Designing a nanobody against RNA 2',3'-cyclic phosphodiesterase

Target, RNA 2',3'-cyclic phosphodiesterase from Gammaproteobacteria: MKRLFFALWPDEAVRRQCTELAHRLLKAEDRSVNPGNLHVTLVFLGAVGDVLESAMVQAAGEMKKLQPVAIHFDELSFWRKPGIICLTSSNPDDKAMILAEHLSALVSSFGHSIDERSYRPHVTLIRKAKQSVQTEFEPIIWHSNTFCLVESCSAPGGVDYRVIRQWPLLG

Starting nanobody, numbered sequentially along the chain: QVQLQESGGGLVQPGGSLRLSCAASGSTSSIGLRGWYRQAPGKQRELVAAISLSGNPVYADSVKGRFTISRDNAKNTVYLQMNSLKPEDTAVYYCTAFDRDRPKAYWGQGTQVTVSS

The two are predicted to dock like this:
């Protein structure tokens, strides 16, 4: 079984902006997210078998009327319970919310349990954070013309995220 | 609003065959993937087979070679041909439909399949 999730994946400009901001925030005991793992989660799936993966891939390819996403990440948030510093938006993008809602419905249509009561788009920059960090930064505009299915693979020192499928957001 | 109606369940001997049908009615124009799930007593509901709008099927390993899913889009109906039935196929079978345009999955009420000597 694979550990899978649906996500938005950054282009190189956004990845660089997030990486540079993370370096400015980093404290001695904290851990910055590997730049190759930067993403916005849409729906977390957990462990998924091959037949269910294949069915979800086909259904995702049939989705229509999904619009490109543009998230204006203008806030740094500290979420104490998971111990992360992440980018959030003061004005969430409606198209990202709709996309996450549609993908959640797709996953639920297969009887696959998801623990999603409230969706908040975010980019995790720092893990094992103990307190908030304040800094001025230019808002990062996250544009996506695709969404992805991503596998979470074990790796030395953590996880390695690998995009295994992409679909266009063509309105 | 979409309604799903299963039919074709029943009691059959091991090695026998059944054909399940599931007709969809209502606002069906945006329905894409159709599927069949089953739930045996004391077990979790599991995906048996699914079929895309263009007719590409997927099957659980436990039913490959024995079950065939098909669809007739003009009739808004999905079928499950179940051959070489085994006692472990005994379950309530549910059909499903996924709406591509609305964030909604539809489920039928289920039909009992019992495979017993």
């Amino acid at each position: 079984m694979k550990r899978l999730f649906f996500a938005l994946w950054p282009d190189e400009a956004v990845r660089r902006q997030c990486t540079e901001l993370a370096h400015r925030l980093l404290k001695a005991e904290d851990r910055s997210v590997n730049p190759g793992n930067l993403h916005v989660t849409l729906v977390f799936l957990g462990a998924v078998g091959d037949v269910l993966e294949s069915a979800m891939v086909q259904a995702a390819g049939e989705m229509k009327k999904l619009q490109p996403v543009a998230i204006h990440f203008d806030e740094l948030s500290f979420w104490r319970k998971p111990g992360i510093i992440c980018l959030t938006s003061s004005n969430p993008d409606d198209k990202a919310m709709i996309l996450a809602e549609h993908l959640s419905a797709l996953v639920s249509s297969f009887g696959h349990s998801i623990d999603e009561r409230s969706y908040r788009p975010h980019v995790t920059l720092i893990r094992k954070a103990k307190q908030s960090v304040q800094t001025e930064f230019e808002p990062i505009i996250w544009h996506s013309n695709t969404f992805c299915l991503v596998e979470s693979c074990s790796a030395p020192g953590g996880v390695d995220y690998r995009v295994i499928r992409q679909w266009p957001l063509l309105g | 609003q979409v309604q799903l109606q299963e039919s074709g369940g029943g009691l059959v001997q091991p090695g026998g065959s059944l054909r399940l049908s599931c007709a969809a009615s209502g606002s069906t124009s945006s329905i894409g993937l159709r599927g069949w799930y089953r739930q045996a007593p004391g077990k979790q509901r599991e995906l048996v087979a699914a079929i895309s709008l263009s007719g590409n099927p997927v099957y659980a390993d436990s039913v490959k070679g024995r079950f065939t899913i098909s669809r007739d889009n003009a009739k808004n109906t999905v079928y499950l041909q179940m051959n070489s039935l085994k006692p472990e196929d005994t379950a309530v079978y549910y059909c499903t439909a996924f709406d591509r345009d609305r964030p909604k999955a539809y489920w039928g009420q289920g039909t009992q399949v019992t495979v017993s000597s």

All structures and binding changes here are computed predictions, not laboratory measurements.

Q: With arginine in place of Ser52 and phenylalanine in place of Leu53, both in CDR2, would the nanobody be predicted to bind more weakly or more strongly?

A: Much more weakly, most likely. Ser52 hydrogen-bonds to the target's Gln58, and the backbone of Leu53 to its Glu62, but the variant has no reliable pose. Added bulk may crowd this helix, though neither mutation is tested alone here.

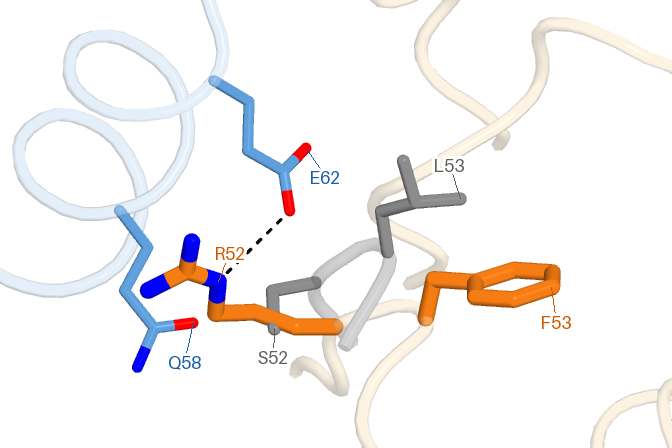
Arginine in place of Ser52 and phenylalanine in place of Leu53 near the target's Gln58 and Glu62, with old side chains gray, new ones orange and target residues blue. Dashes in these pictures mark polar contacts in a single prediction; the text goes by what most predictions agree on, which may be fewer bonds.

Q: Is a variant with leucine in place of Val58 (CDR2) and isoleucine in place of Ala105 (CDR3) worth pursuing?

A: Yes, it is predicted to bind better, and both mutations are kept. Leu58 gives up the target's Val51 but stays against Ser54 and Ala55, while Ile105 reaches beyond Ser109 to the target's Phe110. Covering more nonpolar surface plausibly helps, though the credit cannot be divided.

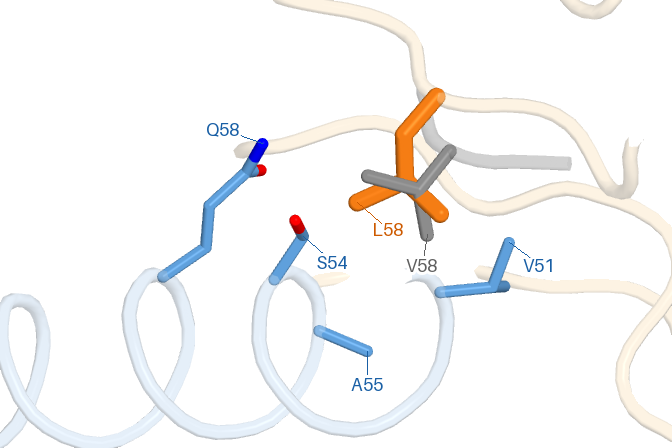
Leucine in place of Val58, with the target's Val51, Ser54, Ala55 and Gln58.

Q: Do histidine in place of Ser52 and glutamine in place of Pro103 (CDR3) leave predicted affinity intact?

A: No, it drops sharply. In the best design so far, Ser52 only grazes the target, while Pro103 rests on the target's Met63 and His102. Both replacements are larger, and the variant cannot be placed with confidence.

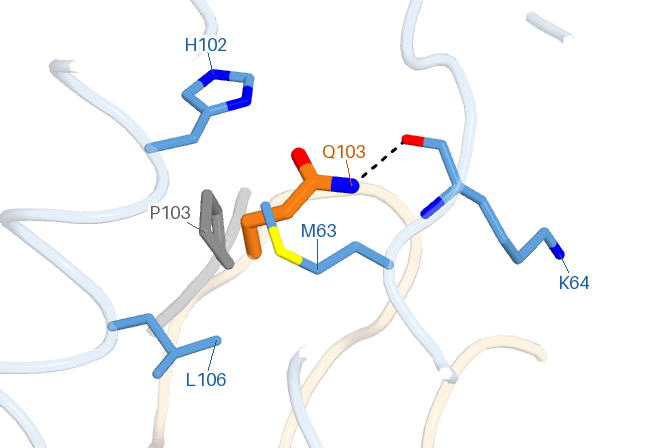
Glutamine in place of Pro103, with the target's Met63, Lys64, His102 and Leu106.

Q: Does arginine in place of Leu53 strengthen or weaken the modelled complex?

A: It weakens it. The backbone hydrogen bond to the target's Glu62 survives, and arginine forms no salt bridge with that acid. The contacts do not explain the loss.

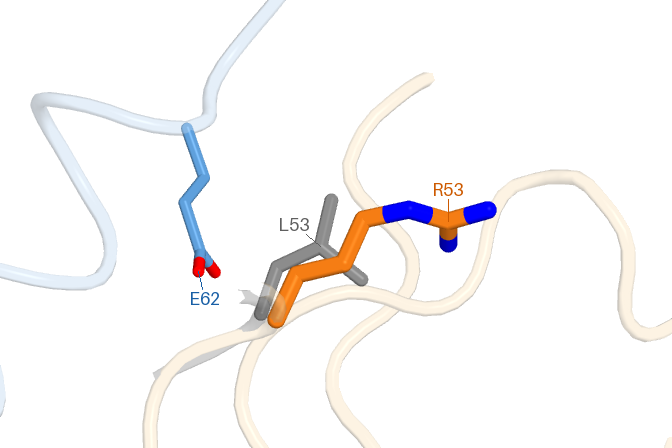
Arginine in place of Leu53, beside the target's Glu62.

Q: Would alanine in place of Leu33 (CDR1) and valine in place of Leu58 be expected to hold the target more firmly?

A: No, less firmly. Leu33 touches the target's Ala55, Gln58 and Phe110 and makes a backbone hydrogen bond to Glu62, whereas alanine keeps only Phe110. The pose shifts, bringing Val58 against the target's Val51, Leu52, Ala55 and Phe110. Shrinking both side chains may unseat the nanobody.

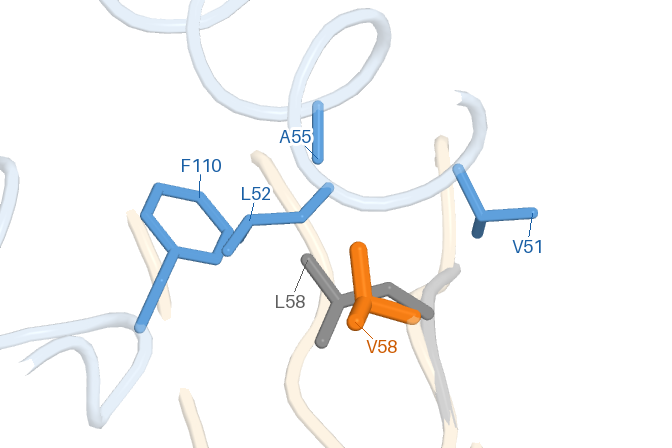
Valine in place of Leu58 near the target's Val51, Leu52, Ala55 and Phe110, with the old binder overlaid on the new pose.

Q: Is the variant with glutamate in place of Pro103 predicted to bind worse than the best design so far?

A: Yes, far worse, with no dependable pose. The proline sits against the target's Met63 and His102, so a longer, charged side chain may fit poorly there. Losing proline's rigidity could also matter.

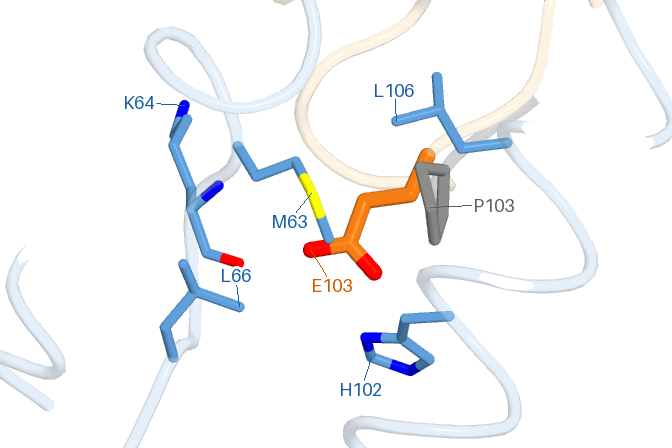
Glutamate in place of Pro103, with the target's Met63, Lys64, Leu66, His102 and Leu106.

Q: Would leucine in place of Ile105 make predicted binding weaker or stronger?

A: Stronger, most likely, and the mutation is carried forward. Leucine still lies against the target's Ser109 and Phe110 and adds a backbone hydrogen bond to Ser109. The nanobody's Phe98 also gains the target's Phe110, and its Arg100 forms a backbone-to-backbone hydrogen bond with the target's Lys64. Moving the side chain's branch away from the backbone may let CDR3 settle more closely.

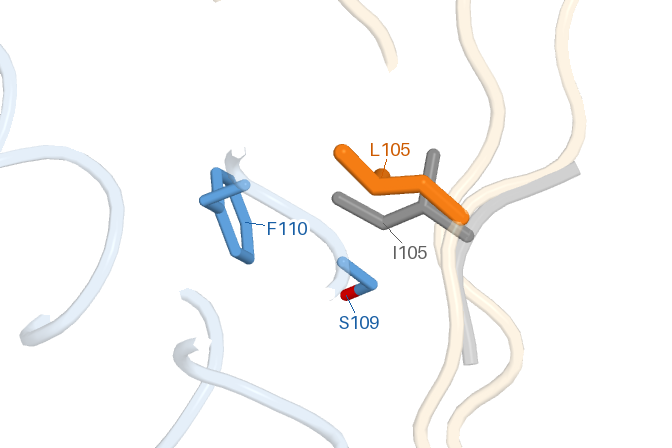
Leucine in place of Ile105, against the target's Ser109 and Phe110.

Q: Is a variant with isoleucine in place of Leu53 and alanine in place of Phe98 (CDR3) worth pursuing?

A: No, it is predicted to bind far worse. Ile53 keeps the backbone bond to the target's Glu62 and now leans on that residue too. But Phe98 spans the target's Ala59, Leu106 and Phe110, and alanine makes no lasting contact. Leaving this hydrophobic patch uncovered is the likelier cause, though the mutations come together.

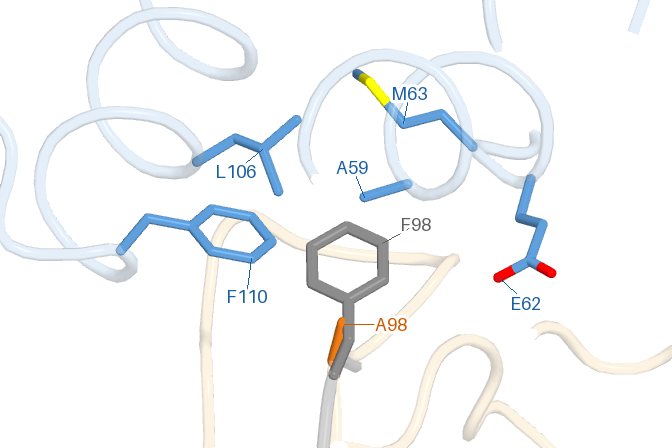
Alanine in place of Phe98, facing the target's Ala59, Glu62, Met63, Leu106 and Phe110.

Q: Do arginine in place of Tyr59 (CDR2) and isoleucine in place of Arg100 (CDR3) preserve predicted affinity?

A: No, it drops. Either residue at the nanobody's position 59 only brushes the target's Val51. Ile100 touches the target's Glu62 and Met63 but loses Lys64, backbone bond included. That loss may outweigh any relief from removing a positive charge near the lysine.

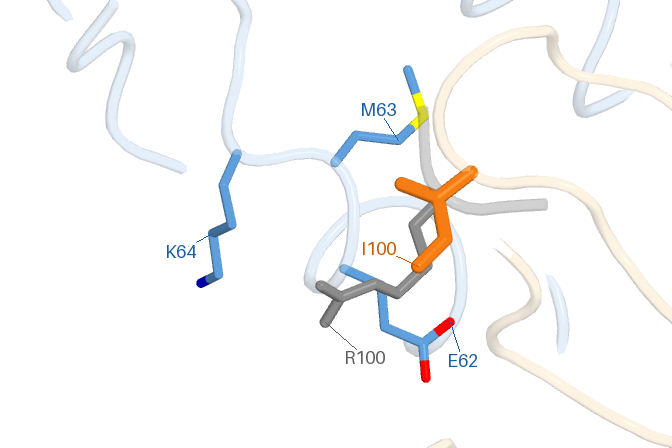
Isoleucine in place of Arg100, with the target's Glu62, Met63 and Lys64.

Q: Do histidine in place of Phe98 and isoleucine in place of Pro103 strengthen or weaken the modelled complex?

A: They weaken it. His98 hydrogen-bonds to the target's Ser109 and keeps Phe110, but loses Ala59 and Leu106. Ile103 trades the target's Met63 for its Ala105, and the nanobody's Arg100 loses its backbone bond to Lys64. The new polar contact apparently does not compensate.

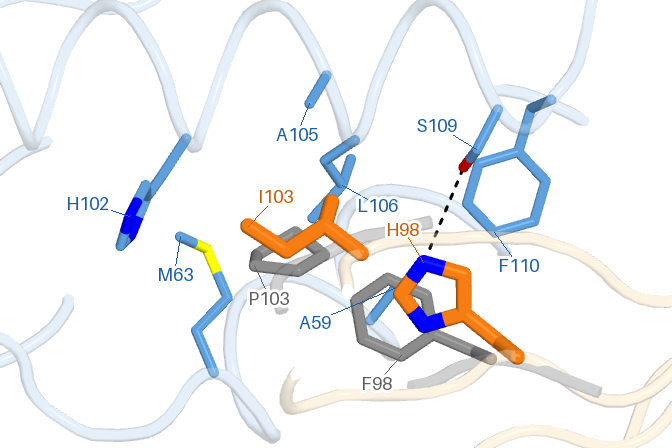
Histidine in place of Phe98 and isoleucine in place of Pro103, with target residues including Ala59, Met63, Leu106 and Ser109.

Q: Would lysine in place of Leu33 and isoleucine in place of Leu105 be expected to give a firmer hold on the target?

A: No, a looser one. Lys33 leaves the target's Ala55 and Glu62 to hydrogen-bond with Ser109, while Ile105 loses Phe110 and the backbone bond to Ser109. The pose shifts, and although the framework's Tyr37 gains hydrogen bonds, the nanobody's Leu47 and Leu58 lose nonpolar contacts. Isoleucine has already fared worse than leucine at 105, so the lysine's share is unclear.

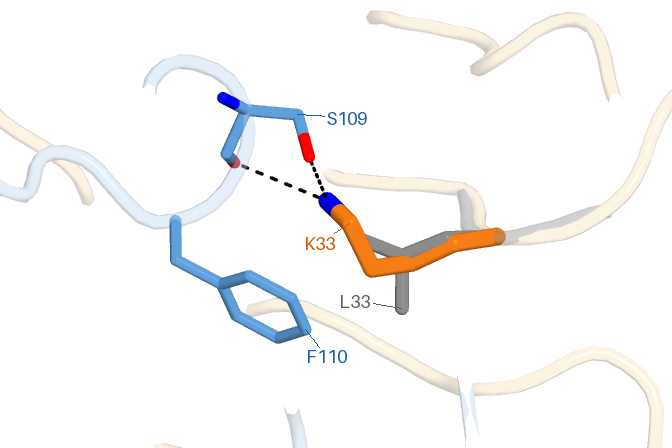
Lysine in place of Leu33 near the target's Ser109 and Phe110, with the old binder overlaid on the new pose.

Q: Is the variant with tyrosine in place of Asn56 (CDR2) and methionine in place of Phe98 predicted to bind worse?

A: No, it is comparable, and neither mutation is kept. Tyr56 rests on the target's Gln58, which asparagine hardly reaches, while Met98 retains only the target's Phe110. A gain may offset a loss, or both changes may matter little.

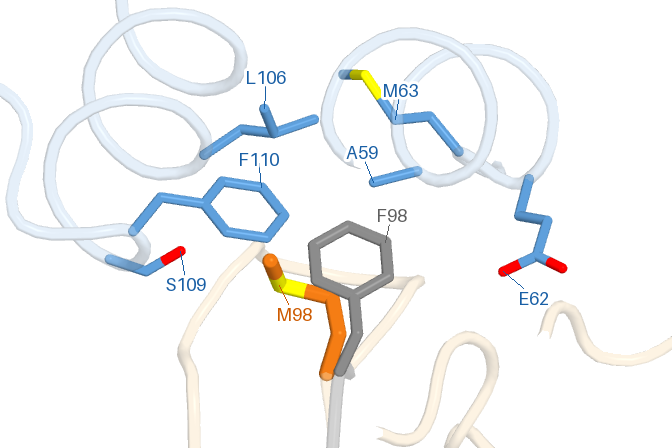
Methionine in place of Phe98, with target residues including Ala59, Leu106 and Phe110.

Q: Would isoleucine in place of Leu33 and proline in place of Leu58 make predicted binding weaker or stronger?

A: Probably neither, and the best design so far stands. Ile33 swaps the target's Phe110 for Ala59 while keeping the backbone bond to Glu62, and Pro58 swaps the target's Ala55 for Val51. The nanobody's Ser52 regains its bond to the target's Gln58, but Arg100 loses Lys64. The exchanges seem to balance.

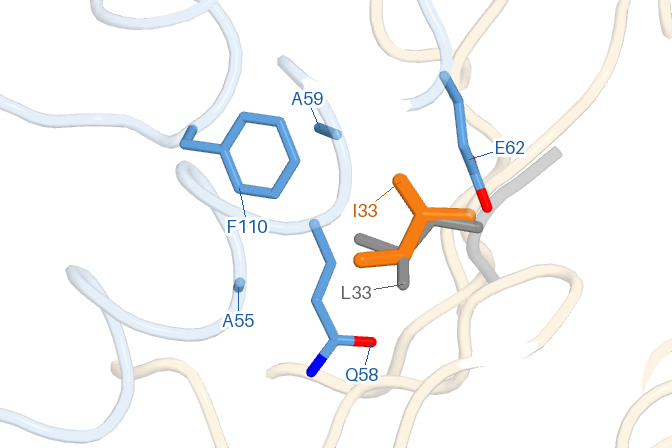
Isoleucine in place of Leu33, with the target's Ala55, Gln58, Ala59, Glu62 and Phe110.

Q: Is a variant with methionine in place of Leu33 and alanine in place of Pro103 worth pursuing?

A: Yes, it is predicted to bind better, and both mutations are kept. Met33 holds leucine's contacts and adds the target's Gln58. Ala103 stays against the target's Met63 and His102 and forms a backbone-to-backbone hydrogen bond with Leu106, plausibly using the amide hydrogen that proline lacks. The nanobody's Asp101 also gains a salt bridge with the target's Lys64. Either mutation could drive the gain.

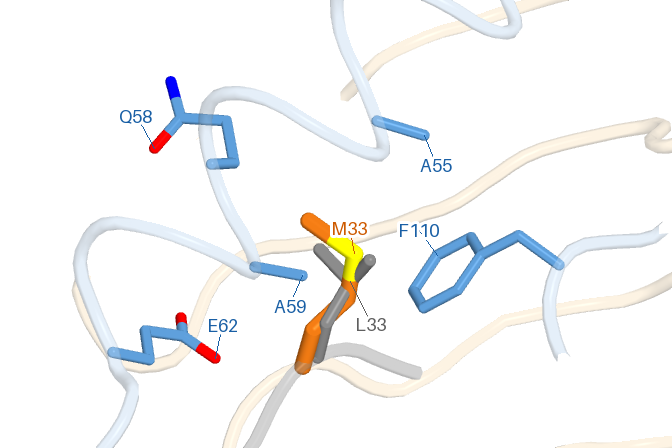
Methionine in place of Leu33, with the target's Ala55, Gln58, Ala59, Glu62 and Phe110.

Q: Do aspartate in place of Gly32 (CDR1) and glutamine in place of Arg102 (CDR3) leave predicted affinity intact?

A: No, it falls steeply, and no credible pose emerges. The original residues only skim the target, Gly32 at Glu62 and Arg102 at Ala105. Aspartate might repel Glu62 or distort the loop, but the mutations are not tested separately.

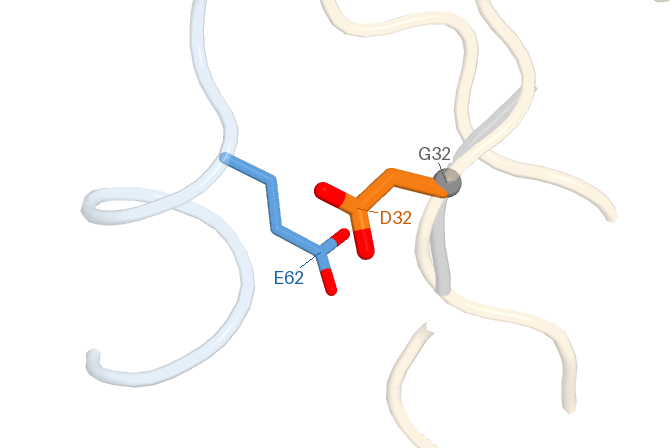
Aspartate in place of Gly32 near the target's Glu62, with the variant overlaid on the earlier design's pose.

Q: Do leucine in place of Met33 and tyrosine in place of Arg100 strengthen or weaken the modelled complex?

A: They weaken it greatly. Leu33 keeps only the target's Phe110. Tyr100 hydrogen-bonds to the target's Glu62 and touches Ala59 and Met63 but loses Lys64, and the salt bridge from the nanobody's Asp101 moves to the target's Lys65. Since leucine served in earlier designs, tyrosine is the likelier cause.

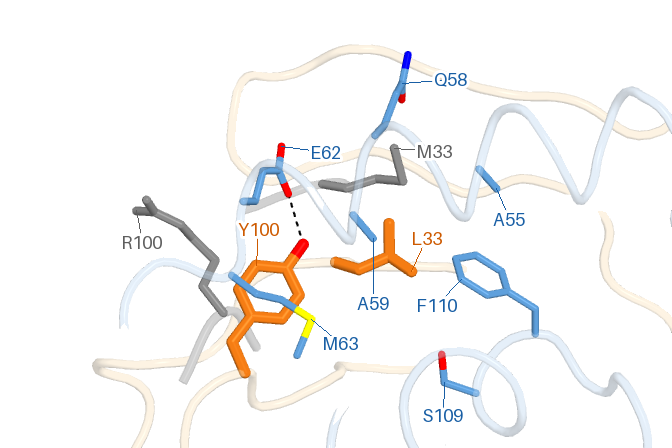
Leucine in place of Met33 and tyrosine in place of Arg100, with target residues including Ala59, Glu62, Met63 and Phe110.

Q: Would arginine in place of Ser52, on its own, be expected to hold the target more firmly?

A: No, far less firmly, with no trustworthy pose. Serine makes only glancing contact with the target's Gln58 and Glu62, yet every variant that enlarges it fares badly. There is probably little room here.

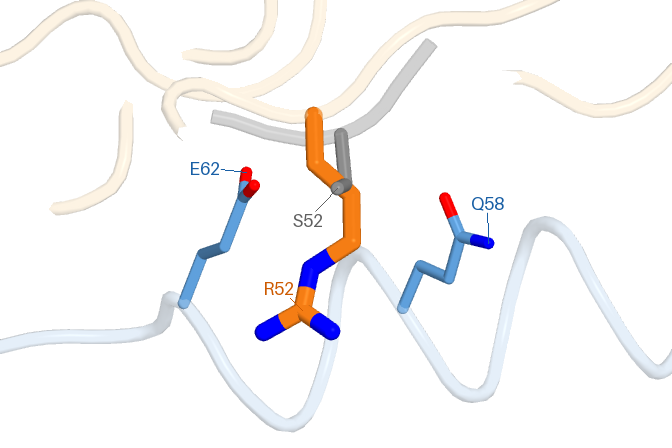
Arginine in place of Ser52, beside the target's Gln58 and Glu62.

The best design overall carries Met33, Leu58, Ala103 and Leu105, has a confidently modelled interface and is predicted to bind far better than the starting nanobody: QVQLQESGGGLVQPGGSLRLSCAASGSTSSIGMRGWYRQAPGKQRELVAAISLSGNPLYADSVKGRFTISRDNAKNTVYLQMNSLKPEDTAVYYCTAFDRDRAKLYWGQGTQVTVSS

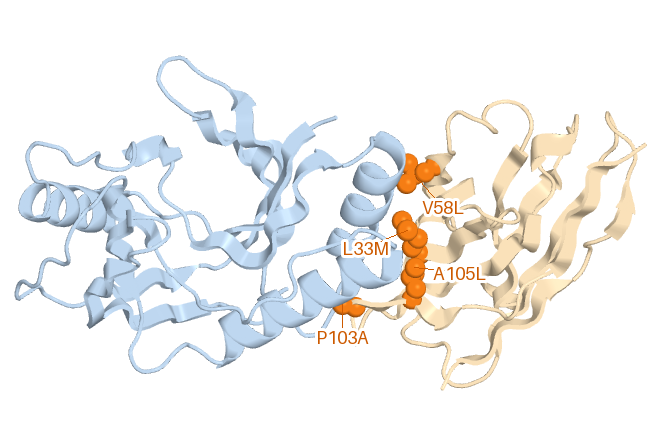
The final complex, with the target pale blue, the nanobody pale orange and side chains that differ from the start as orange spheres.

The predictions favor covering the target's helical patch of Ala55, Ala59, Leu106 and Phe110 with nonpolar side chains. The nanobody does this with Met33, Leu58, Phe98 and Leu105, supported by framework Tyr37 and Leu47. Positions 33 and 98 seem to need hydrophobic bulk more than one exact residue, while 105 prefers leucine to isoleucine.

Around that patch, the predictions favor backbone hydrogen bonds from nanobody positions 33 and 53 to the target's Glu62, 100 to Lys64, 103 to Leu106 and 105 to Ser109. They also favor keeping Arg100, with Asp101 paired to the target's Lys64, and compact residues at 52 and 103. They weigh most clearly against arginine at 52 or 53 and glutamate at 103. Paired mutations also suggest avoiding alanine or polar residues at 33 and 98, and aspartate at 32.